A tyrosine on one of the target's helices lies amid the binding site, offering a broad aromatic ring among charged and small polar neighbours. The target is a PadR N-terminal domain-containing transcription regulator from a Candidatus Aminicenantes bacterium, and the binder is a 72-residue miniprotein. All structures and outcomes here are computed rather than measured, with binding judged by scoring the interfaces of predicted complexes.

Target sequence: MRREMTYLSRIEEILLLAIWKLKENAYGIAIRRQVEKDTGISWLSEAIYAPLSRLKDKGYVTSIKAQRSTEKGGRPRIYYQLSPSGLGKLASLQKVNQSLWEGVPDLKKAAENG

Starting binder: HLSKEAQEMLKEMNELREKVFESEDDKDAKRYLKQFKEVYAEFRGKFPGEKGLVEKRENSVKLLEKFVYEGL

In silico complex, binder last:
């Protein structure tokens, strides 16, 4: 039987990192802000929520609704956490990324010297 | 290559989709989702040959329904 190895897309990896960094404060708007901070790119909501939905379907994140106040019409906040498998996947990718970059010099200096 | 009508409908759907995600009121989120689905149904009927654009909007409907009703 083949080994079961799944690699995340780039945005999925970025999202897991953002959720981990945000700890207990990982809700939709905060996650988008963290991704923008980490990547320097402004992202539309669908570009965040579509892969977030896929990560949830894969079991790499879980979510809970914030307790609602008595205020009518308000939407609950959805807070995300890494599941144990999500954290394990992220740790595995961290190790792979470290290996991929091993032996690669400062590429910014290389590009400047041309 | 796309007609002006098709382009306007796609733009309208894009704006409605973002309004759903930005809604802080369940009533507004459901209203914008309903409007999105109405424009999508009309687009699908008028431009069935735009299979990729139709499929992407069908996927948007599924994501938006999860967001509005399941609390994604």
């Amino acid at each position: 039987m083949r080994r079961e190895m799944t690699y995340l897309s780039r945005i999925e990896e970025i999202l897991l990192l953002a959720i981990w960094k945000l700890k207990e404060n990982a809700y939709g708007i905060a996650i988008r802000r963290q991704v923008e901070k980490d990547t320097g790119i402004s992202w539309l909501s669908e570009a965040i929520y579509a892969p977030l939905s896929r990560l949830k379907d894969k079991g790499y994140v879980t979510s809970i609704k914030a307790q609602r106040s008595t205020e009518k019409g308000g939407r609950p906040r959805i807070y995300y956490q890494l599941s144990p498998s999500g954290l394990g996947k992220l740790a595995s990718l961290q190790k792979v990324n470290q290996s991929l970059w091993e032996g690669v010099p400062d590429l910014k200096k290389a590009a400047e010297n041309g | 290559h796309l007609s002006k009508e098709a382009q306007e409908m796609l733009k309208e759907m894009n704006e409605l989709r973002e309004k759903v995600f930005e809604s802080e009121d369940d009533k507004d989120a459901k209203r914008y989702l309903k409007q999105f689905k109405e424009v999508y149904a009309e687009f699908r009927g008028k431009f069935p040959g735009e299979k990729g654009l139709v499929e992407k909007r069908e996927n948007s409907v599924k994501l938006l329904e999860k967001f509005v009703y399941e609390g994604l």

Each candidate is made from, and compared with, the best design so far, called the reference. Mutations are always in the binder.

## Leucines at 24 and 67

What happens when p.Glu24Leu is paired with p.Phe67Leu? The candidate is predicted to bind far worse, and the starting design remains the reference.

In the reference, loop residue Glu24 makes a backbone-to-backbone hydrogen bond with the target's Arg75. Phe67, in helix 3, rests against the target's Tyr49 and hydrogen-bonds to Arg75 through the backbone. The candidate has no reliable placement on the target, so its contacts cannot be read, and neither mutation can be singled out.

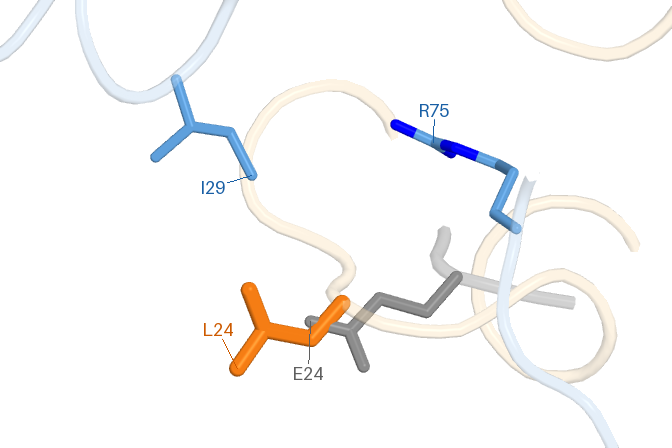
The p.Glu24Leu site near the target's Ile29 and Arg75, with the old side chain in gray, the new one in orange and target residues in blue. Only one of the repeated predictions is pictured each time, with dashes for its possible hydrogen bonds; the text goes by what most predictions agree on, which may be fewer bonds.

## Valine at 63, glutamate at 67

How does p.Leu63Val fare together with p.Phe67Glu? It is a predicted loss, and neither mutation is kept.

Leu63, in helix 3, lies against the target's Glu46, Tyr49 and Ala50, while Phe67 also covers Tyr49. The candidate's binding mode is uncertain. Shortening one hydrophobic side chain and putting a charge in place of the other plausibly weakens this patch.

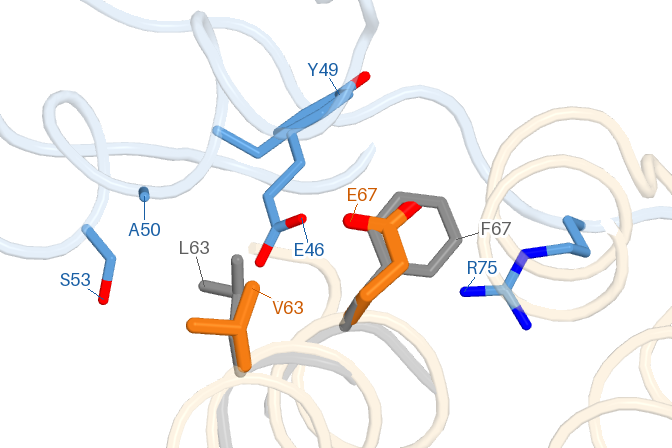
The p.Leu63Val and p.Phe67Glu variant laid onto the earlier design's pose, with the target's Glu46, Tyr49, Ala50, Ser53 and Arg75.

## Glutamines at 22 and 70

What do p.Glu22Gln and p.Glu70Gln do together? They come out ahead in the prediction, and both enter the new reference.

Position 22, in helix 1, has no persistent target contact before or after. Position 70, in helix 3, only grazes the target's Lys65 in either form. Elsewhere, the binder's Leu72 loses its backbone hydrogen bond to the target's Tyr80. The pair removes negative charge with little change in shape, but the contacts do not explain the gain.

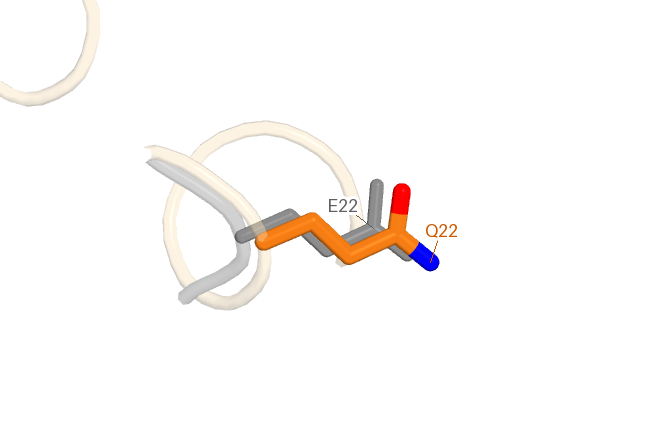
The p.Glu22Gln site, with no target residue close enough to be drawn.

## Tyrosine at 66

What is the effect of p.Lys66Tyr? The candidate is far inferior by the score and is set aside.

From helix 3, Lys66 hydrogen-bonds to the target's Ser53 and forms a salt bridge with its Asp57. With tyrosine, the complex cannot be modelled with confidence. A neutral ring cannot replace that charge pairing, which suggests that a flexible, positive side chain suits this spot.

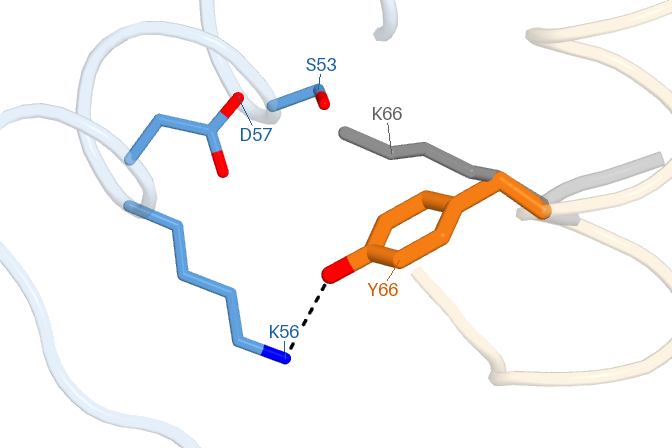
The p.Lys66Tyr site beside the target's Ser53, Lys56 and Asp57.

## Phenylalanine at 72

How does p.Leu72Phe compare with the reference? It brings a large predicted loss, so leucine stays.

Leu72, at the binder's C-terminus, sits against the target's Tyr49 and Ser53. Phenylalanine keeps those contacts and restores the backbone hydrogen bond to Tyr80, but the binder's Phe67 stops packing against the target's Arg75. The bulkier ring may disturb its neighbours, although the contacts hardly account for so large a drop.

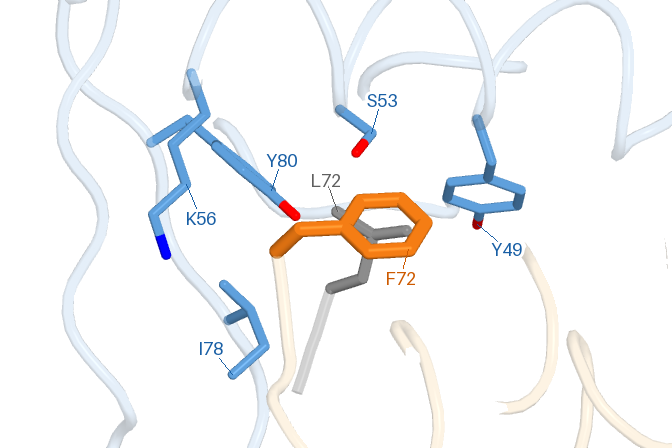
The p.Leu72Phe site among the target's Tyr49, Ser53, Lys56, Ile78 and Tyr80.

## Glutamine at 24, valine at 63

Where does p.Glu24Gln combined with p.Leu63Val land? It falls far behind in the prediction, leaving the reference unchanged.

No dependable pose emerges to show what becomes of Glu24's backbone bond to the target's Arg75, or of Leu63's packing on Glu46, Tyr49 and Ala50. Valine at 63 has now appeared in two losing pairs. Its shorter reach is a reasonable suspect, but neither pair isolates it.

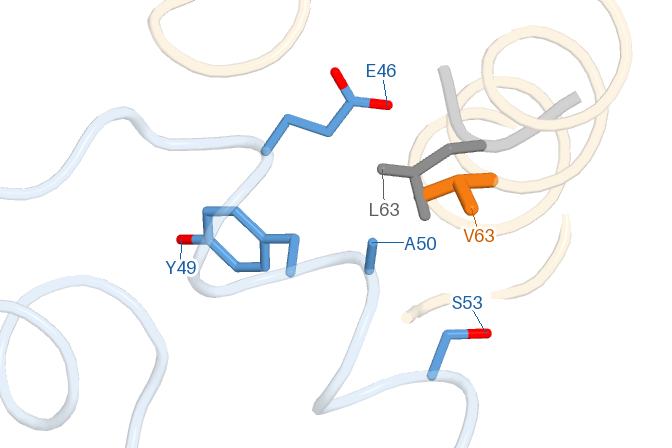
The p.Leu63Val site facing the target's Glu46, Tyr49, Ala50 and Ser53.

## Alanine at 60

What follows from p.Ser60Ala? The candidate is predicted to bind much worse and is dropped.

Ser60, in helix 3, hydrogen-bonds to the target's Glu46. Alanine lacks the hydroxyl and makes no lasting target contact, and the binder's Leu63 also loses its packing against Glu46. The serine probably helps hold the glutamate where the leucine can meet it.

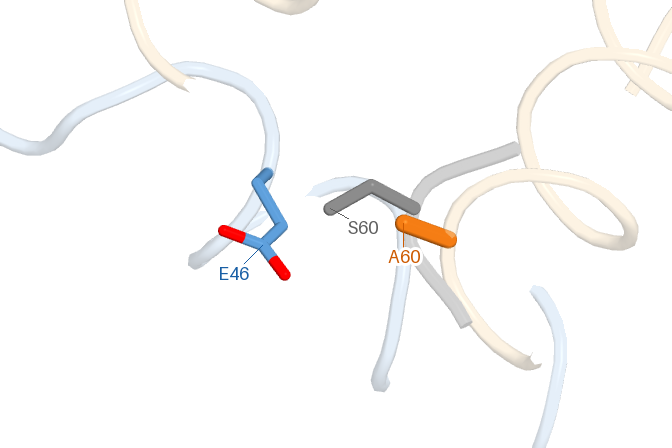
The p.Ser60Ala site and the target's Glu46.

## Phenylalanine at 63

How does the design respond to p.Leu63Phe? The result is far inferior by the score, and Leu63 is retained.

Leucine fits against the target's Glu46, Tyr49 and Ala50, whereas the phenylalanine variant yields no trustworthy pose. The ring may be too large and rigid for that space. Taken with the valine pairs, this hints that size and shape matter here as well as hydrophobicity.

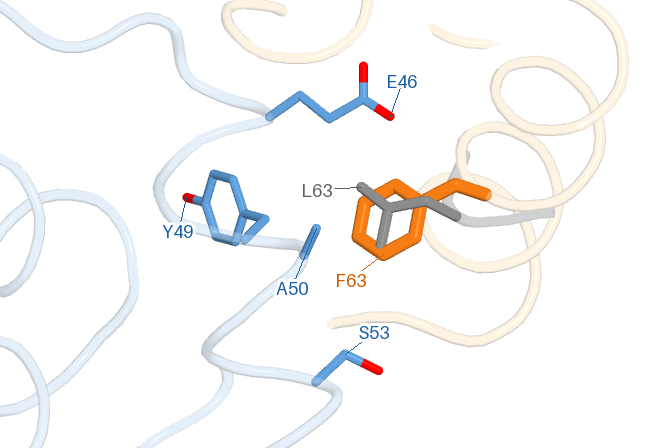
The p.Leu63Phe site with the target's Glu46, Tyr49, Ala50 and Ser53.

## Serine at 17

What does p.Arg17Ser do? It gives a predicted gain and is carried into the new reference.

Arg17, in helix 1, packs against the target's Glu46 and forms a salt bridge with it, while serine scarcely reaches that residue. Other contacts appear: the binder's Glu18 packs against the target's Ser45, and Gln70 and Leu72 make backbone hydrogen bonds to the target's Lys65 and Tyr80, respectively. The binder's Phe67 loses its packing on Arg75. Removing the long side chain may let the binder settle more favorably, outweighing the lost salt bridge.

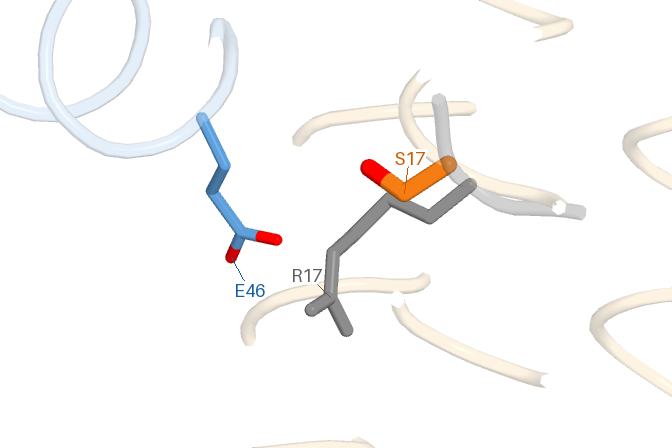
The p.Arg17Ser site opposite the target's Glu46.

## Aspartate at 24, arginine at 60

What comes of p.Glu24Asp with p.Ser60Arg? The pair is predicted to bind far worse, and neither mutation is adopted.

Asp24 preserves the backbone bond to the target's Arg75. Arg60 replaces serine's hydrogen bond to the target's Glu46 with packing and a salt bridge. However, the binder's Asp26, Val68 and Gln70 lose their backbone hydrogen bonds to the target's Gly73, Arg75 and Lys65, respectively. Arginine's bulk may shift the binder, though the aspartate could also contribute.

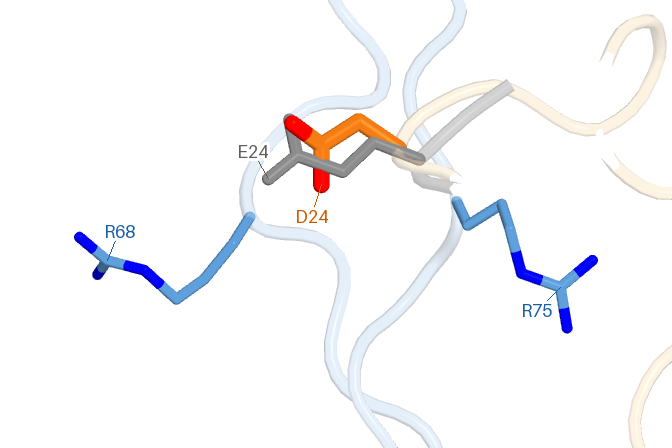
The p.Glu24Asp site near the target's Arg68 and Arg75.

## Leucine at 24

How does p.Glu24Leu fare alone? It is about level in the prediction, so the reference keeps glutamate.

Leucine makes the same backbone-to-backbone hydrogen bond with the target's Arg75, an interaction that needs no particular side chain. This tolerance points toward p.Phe67Leu as the trouble in the first candidate, although the reference has changed since then.

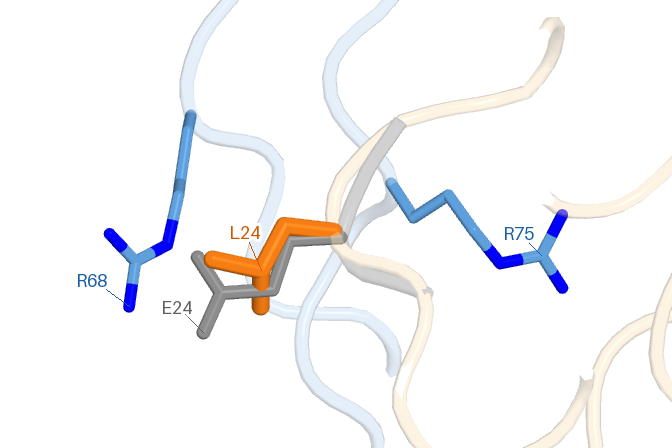
The p.Glu24Leu site with the target's Arg68 and Arg75.

## Alanine at 18

What is the outcome of p.Glu18Ala? The candidate is inferior by the score and is not kept.

Glu18, in helix 1, forms a salt bridge with the target's Arg32, packs against Leu44 and Ser45, and hydrogen-bonds to Ser45, including its backbone. Alanine merely brushes Ser45. The binder's Ser17 gains packing on the target's Glu46, but Phe67 loses its packing on Tyr49. Losing the carboxylate's polar network is the likely cost.

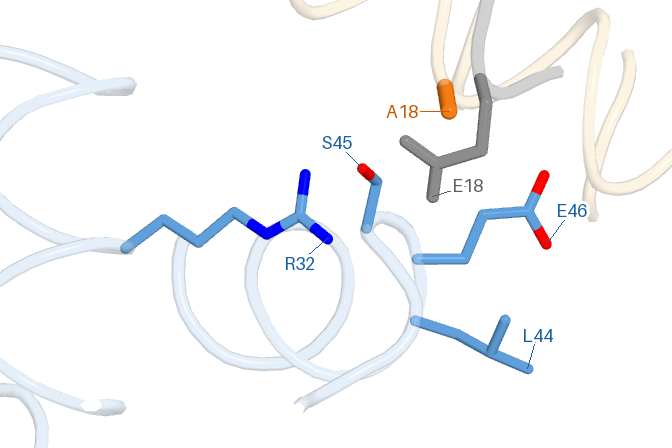
The p.Glu18Ala site beside the target's Arg32, Leu44, Ser45 and Glu46.

## Lysine at 18

And what about p.Glu18Lys? The predicted loss is large, and Glu18 stays.

Lysine makes only glancing contact with the target's Arg32 and Ser45. The binder's Asp26 gains packing on Arg75, but Phe21, Phe67 and Leu72 lose theirs on the target's Glu46, Tyr49 and Ser53, respectively. Like alanine, lysine removes the carboxylate. It also brings a positive charge toward Arg32, which may explain the steeper fall.

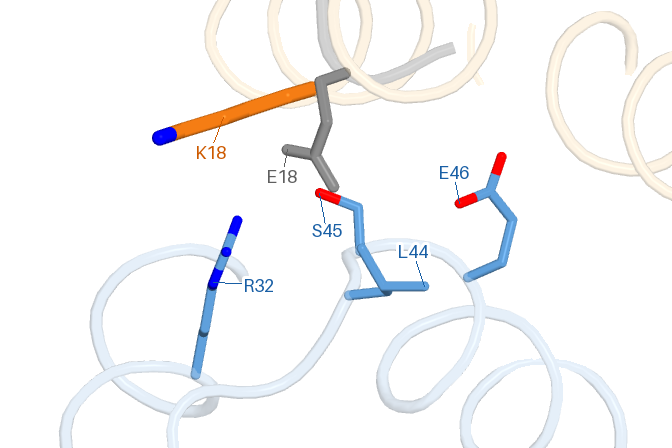
The p.Glu18Lys site facing the target's Arg32, Leu44, Ser45 and Glu46.

## Leucine at 17, methionine at 67

How do p.Ser17Leu and p.Phe67Met perform together? They come out far behind in the prediction, and the reference stands.

In the reference, Ser17 lightly touches the target's Glu46, and Phe67 packs on Tyr49 while bonding to Arg75 through the backbone. The candidate's placement is too uncertain to interpret. Renewed bulk at 17, loss of the ring at 67, or both could be responsible.

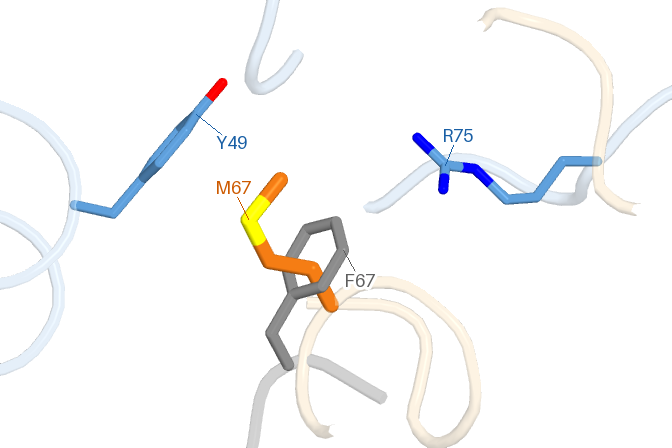
The p.Phe67Met site between the target's Tyr49 and Arg75.

## Lysine at 67

What does p.Phe67Lys do by itself? It is predicted to bind worse, so phenylalanine remains.

Lysine keeps the backbone hydrogen bond to the target's Arg75 but gives up the packing on Tyr49. In helix 2, the binder's Asp26 loses its backbone bond to the target's Gly73, and Ala29 no longer lies against Arg75. An aromatic ring appears to suit this spot, consistent with the losing pairs that place leucine, glutamate or methionine here.

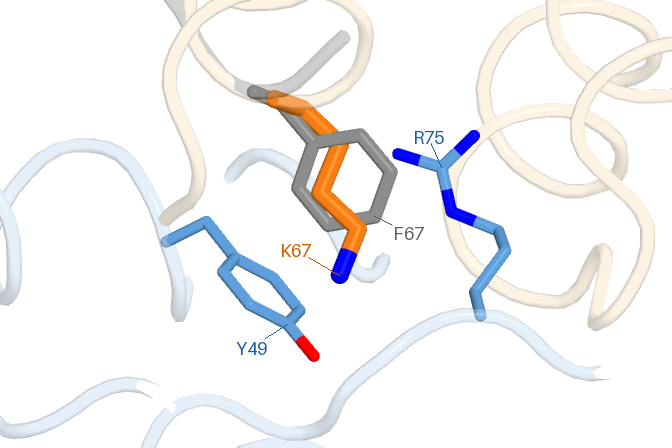
The p.Phe67Lys site with the target's Tyr49 and Arg75.

## Isoleucine at 14

What results from p.Asn14Ile? The candidate is superior by the score and becomes the reference.

Asn14, in helix 1, has no consistent target contact, whereas isoleucine packs against the target's Leu44. The binder's Leu72 loses its backbone hydrogen bond to Tyr80. Pairing a nonpolar side chain with the leucine probably buries enough hydrophobic surface to supply the gain.

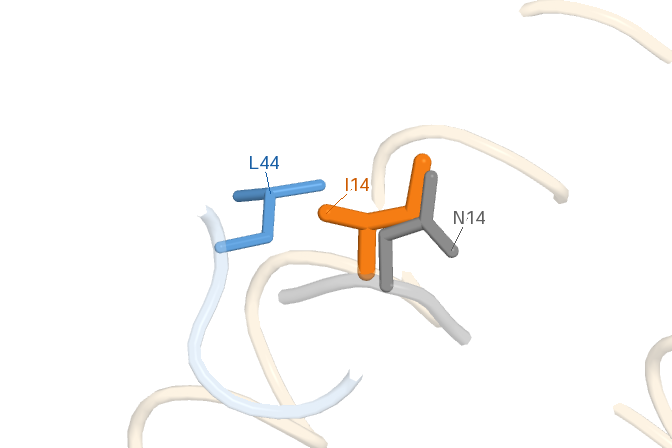
The p.Asn14Ile site next to the target's Leu44.

## The resulting design

The best design overall carries p.Asn14Ile, p.Arg17Ser, p.Glu22Gln and p.Glu70Gln. It is predicted to bind far better than the starting binder, and its interface is modelled with confidence.

Final binder: HLSKEAQEMLKEMIELSEKVFQSEDDKDAKRYLKQFKEVYAEFRGKFPGEKGLVEKRENSVKLLEKFVYQGL

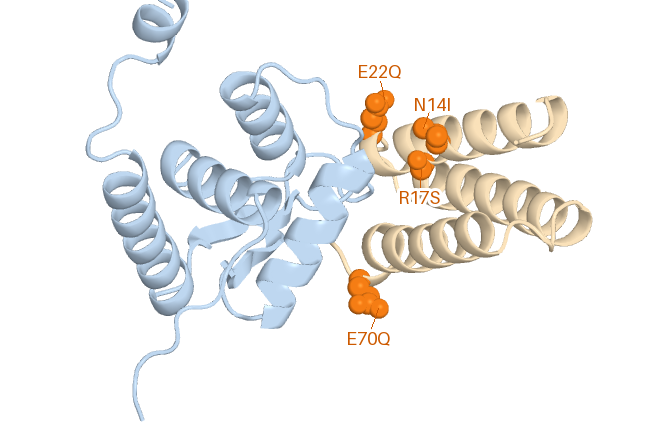
The whole final complex, with the target in pale blue, the binder in pale orange and the side chains that differ from the start as orange spheres.

## What the target wants

The predictions favor close-fitting hydrophobic cover around the target's Tyr49, supplied by the binder's Phe21, Leu63, Phe67 and Leu72. They prefer an aromatic ring at 67 and leucine at 63 and 72, though position 21 is untested. Isoleucine at 14 extends the nonpolar contact to the target's Leu44.

Around this core, they favor specific polar partners: glutamate at 18 for the target's Arg32 and Ser45, a small hydroxyl at 60 for Glu46, and lysine at 66 for Ser53 and Asp57. Serine is preferred to arginine at 17, and glutamines at 22 and 70 are favored as a pair. The target's Arg75 is held by backbone hydrogen bonds at binder positions 24, 67 and 68, a salt bridge from Asp26, and packing from Ala29 and Phe67. Glu24 also pairs with the target's Arg68 in the final model, although leucine is tolerated at 24 in an earlier reference.

The predictions argue against rings at 63, 66 or 72, a positive charge at 18, and removal of the carboxylate at 18, the hydroxyl at 60 or the ring at 67. They also caution against valuing a salt bridge to the target's Glu46 for its own sake, since the overall fit appears to count for more.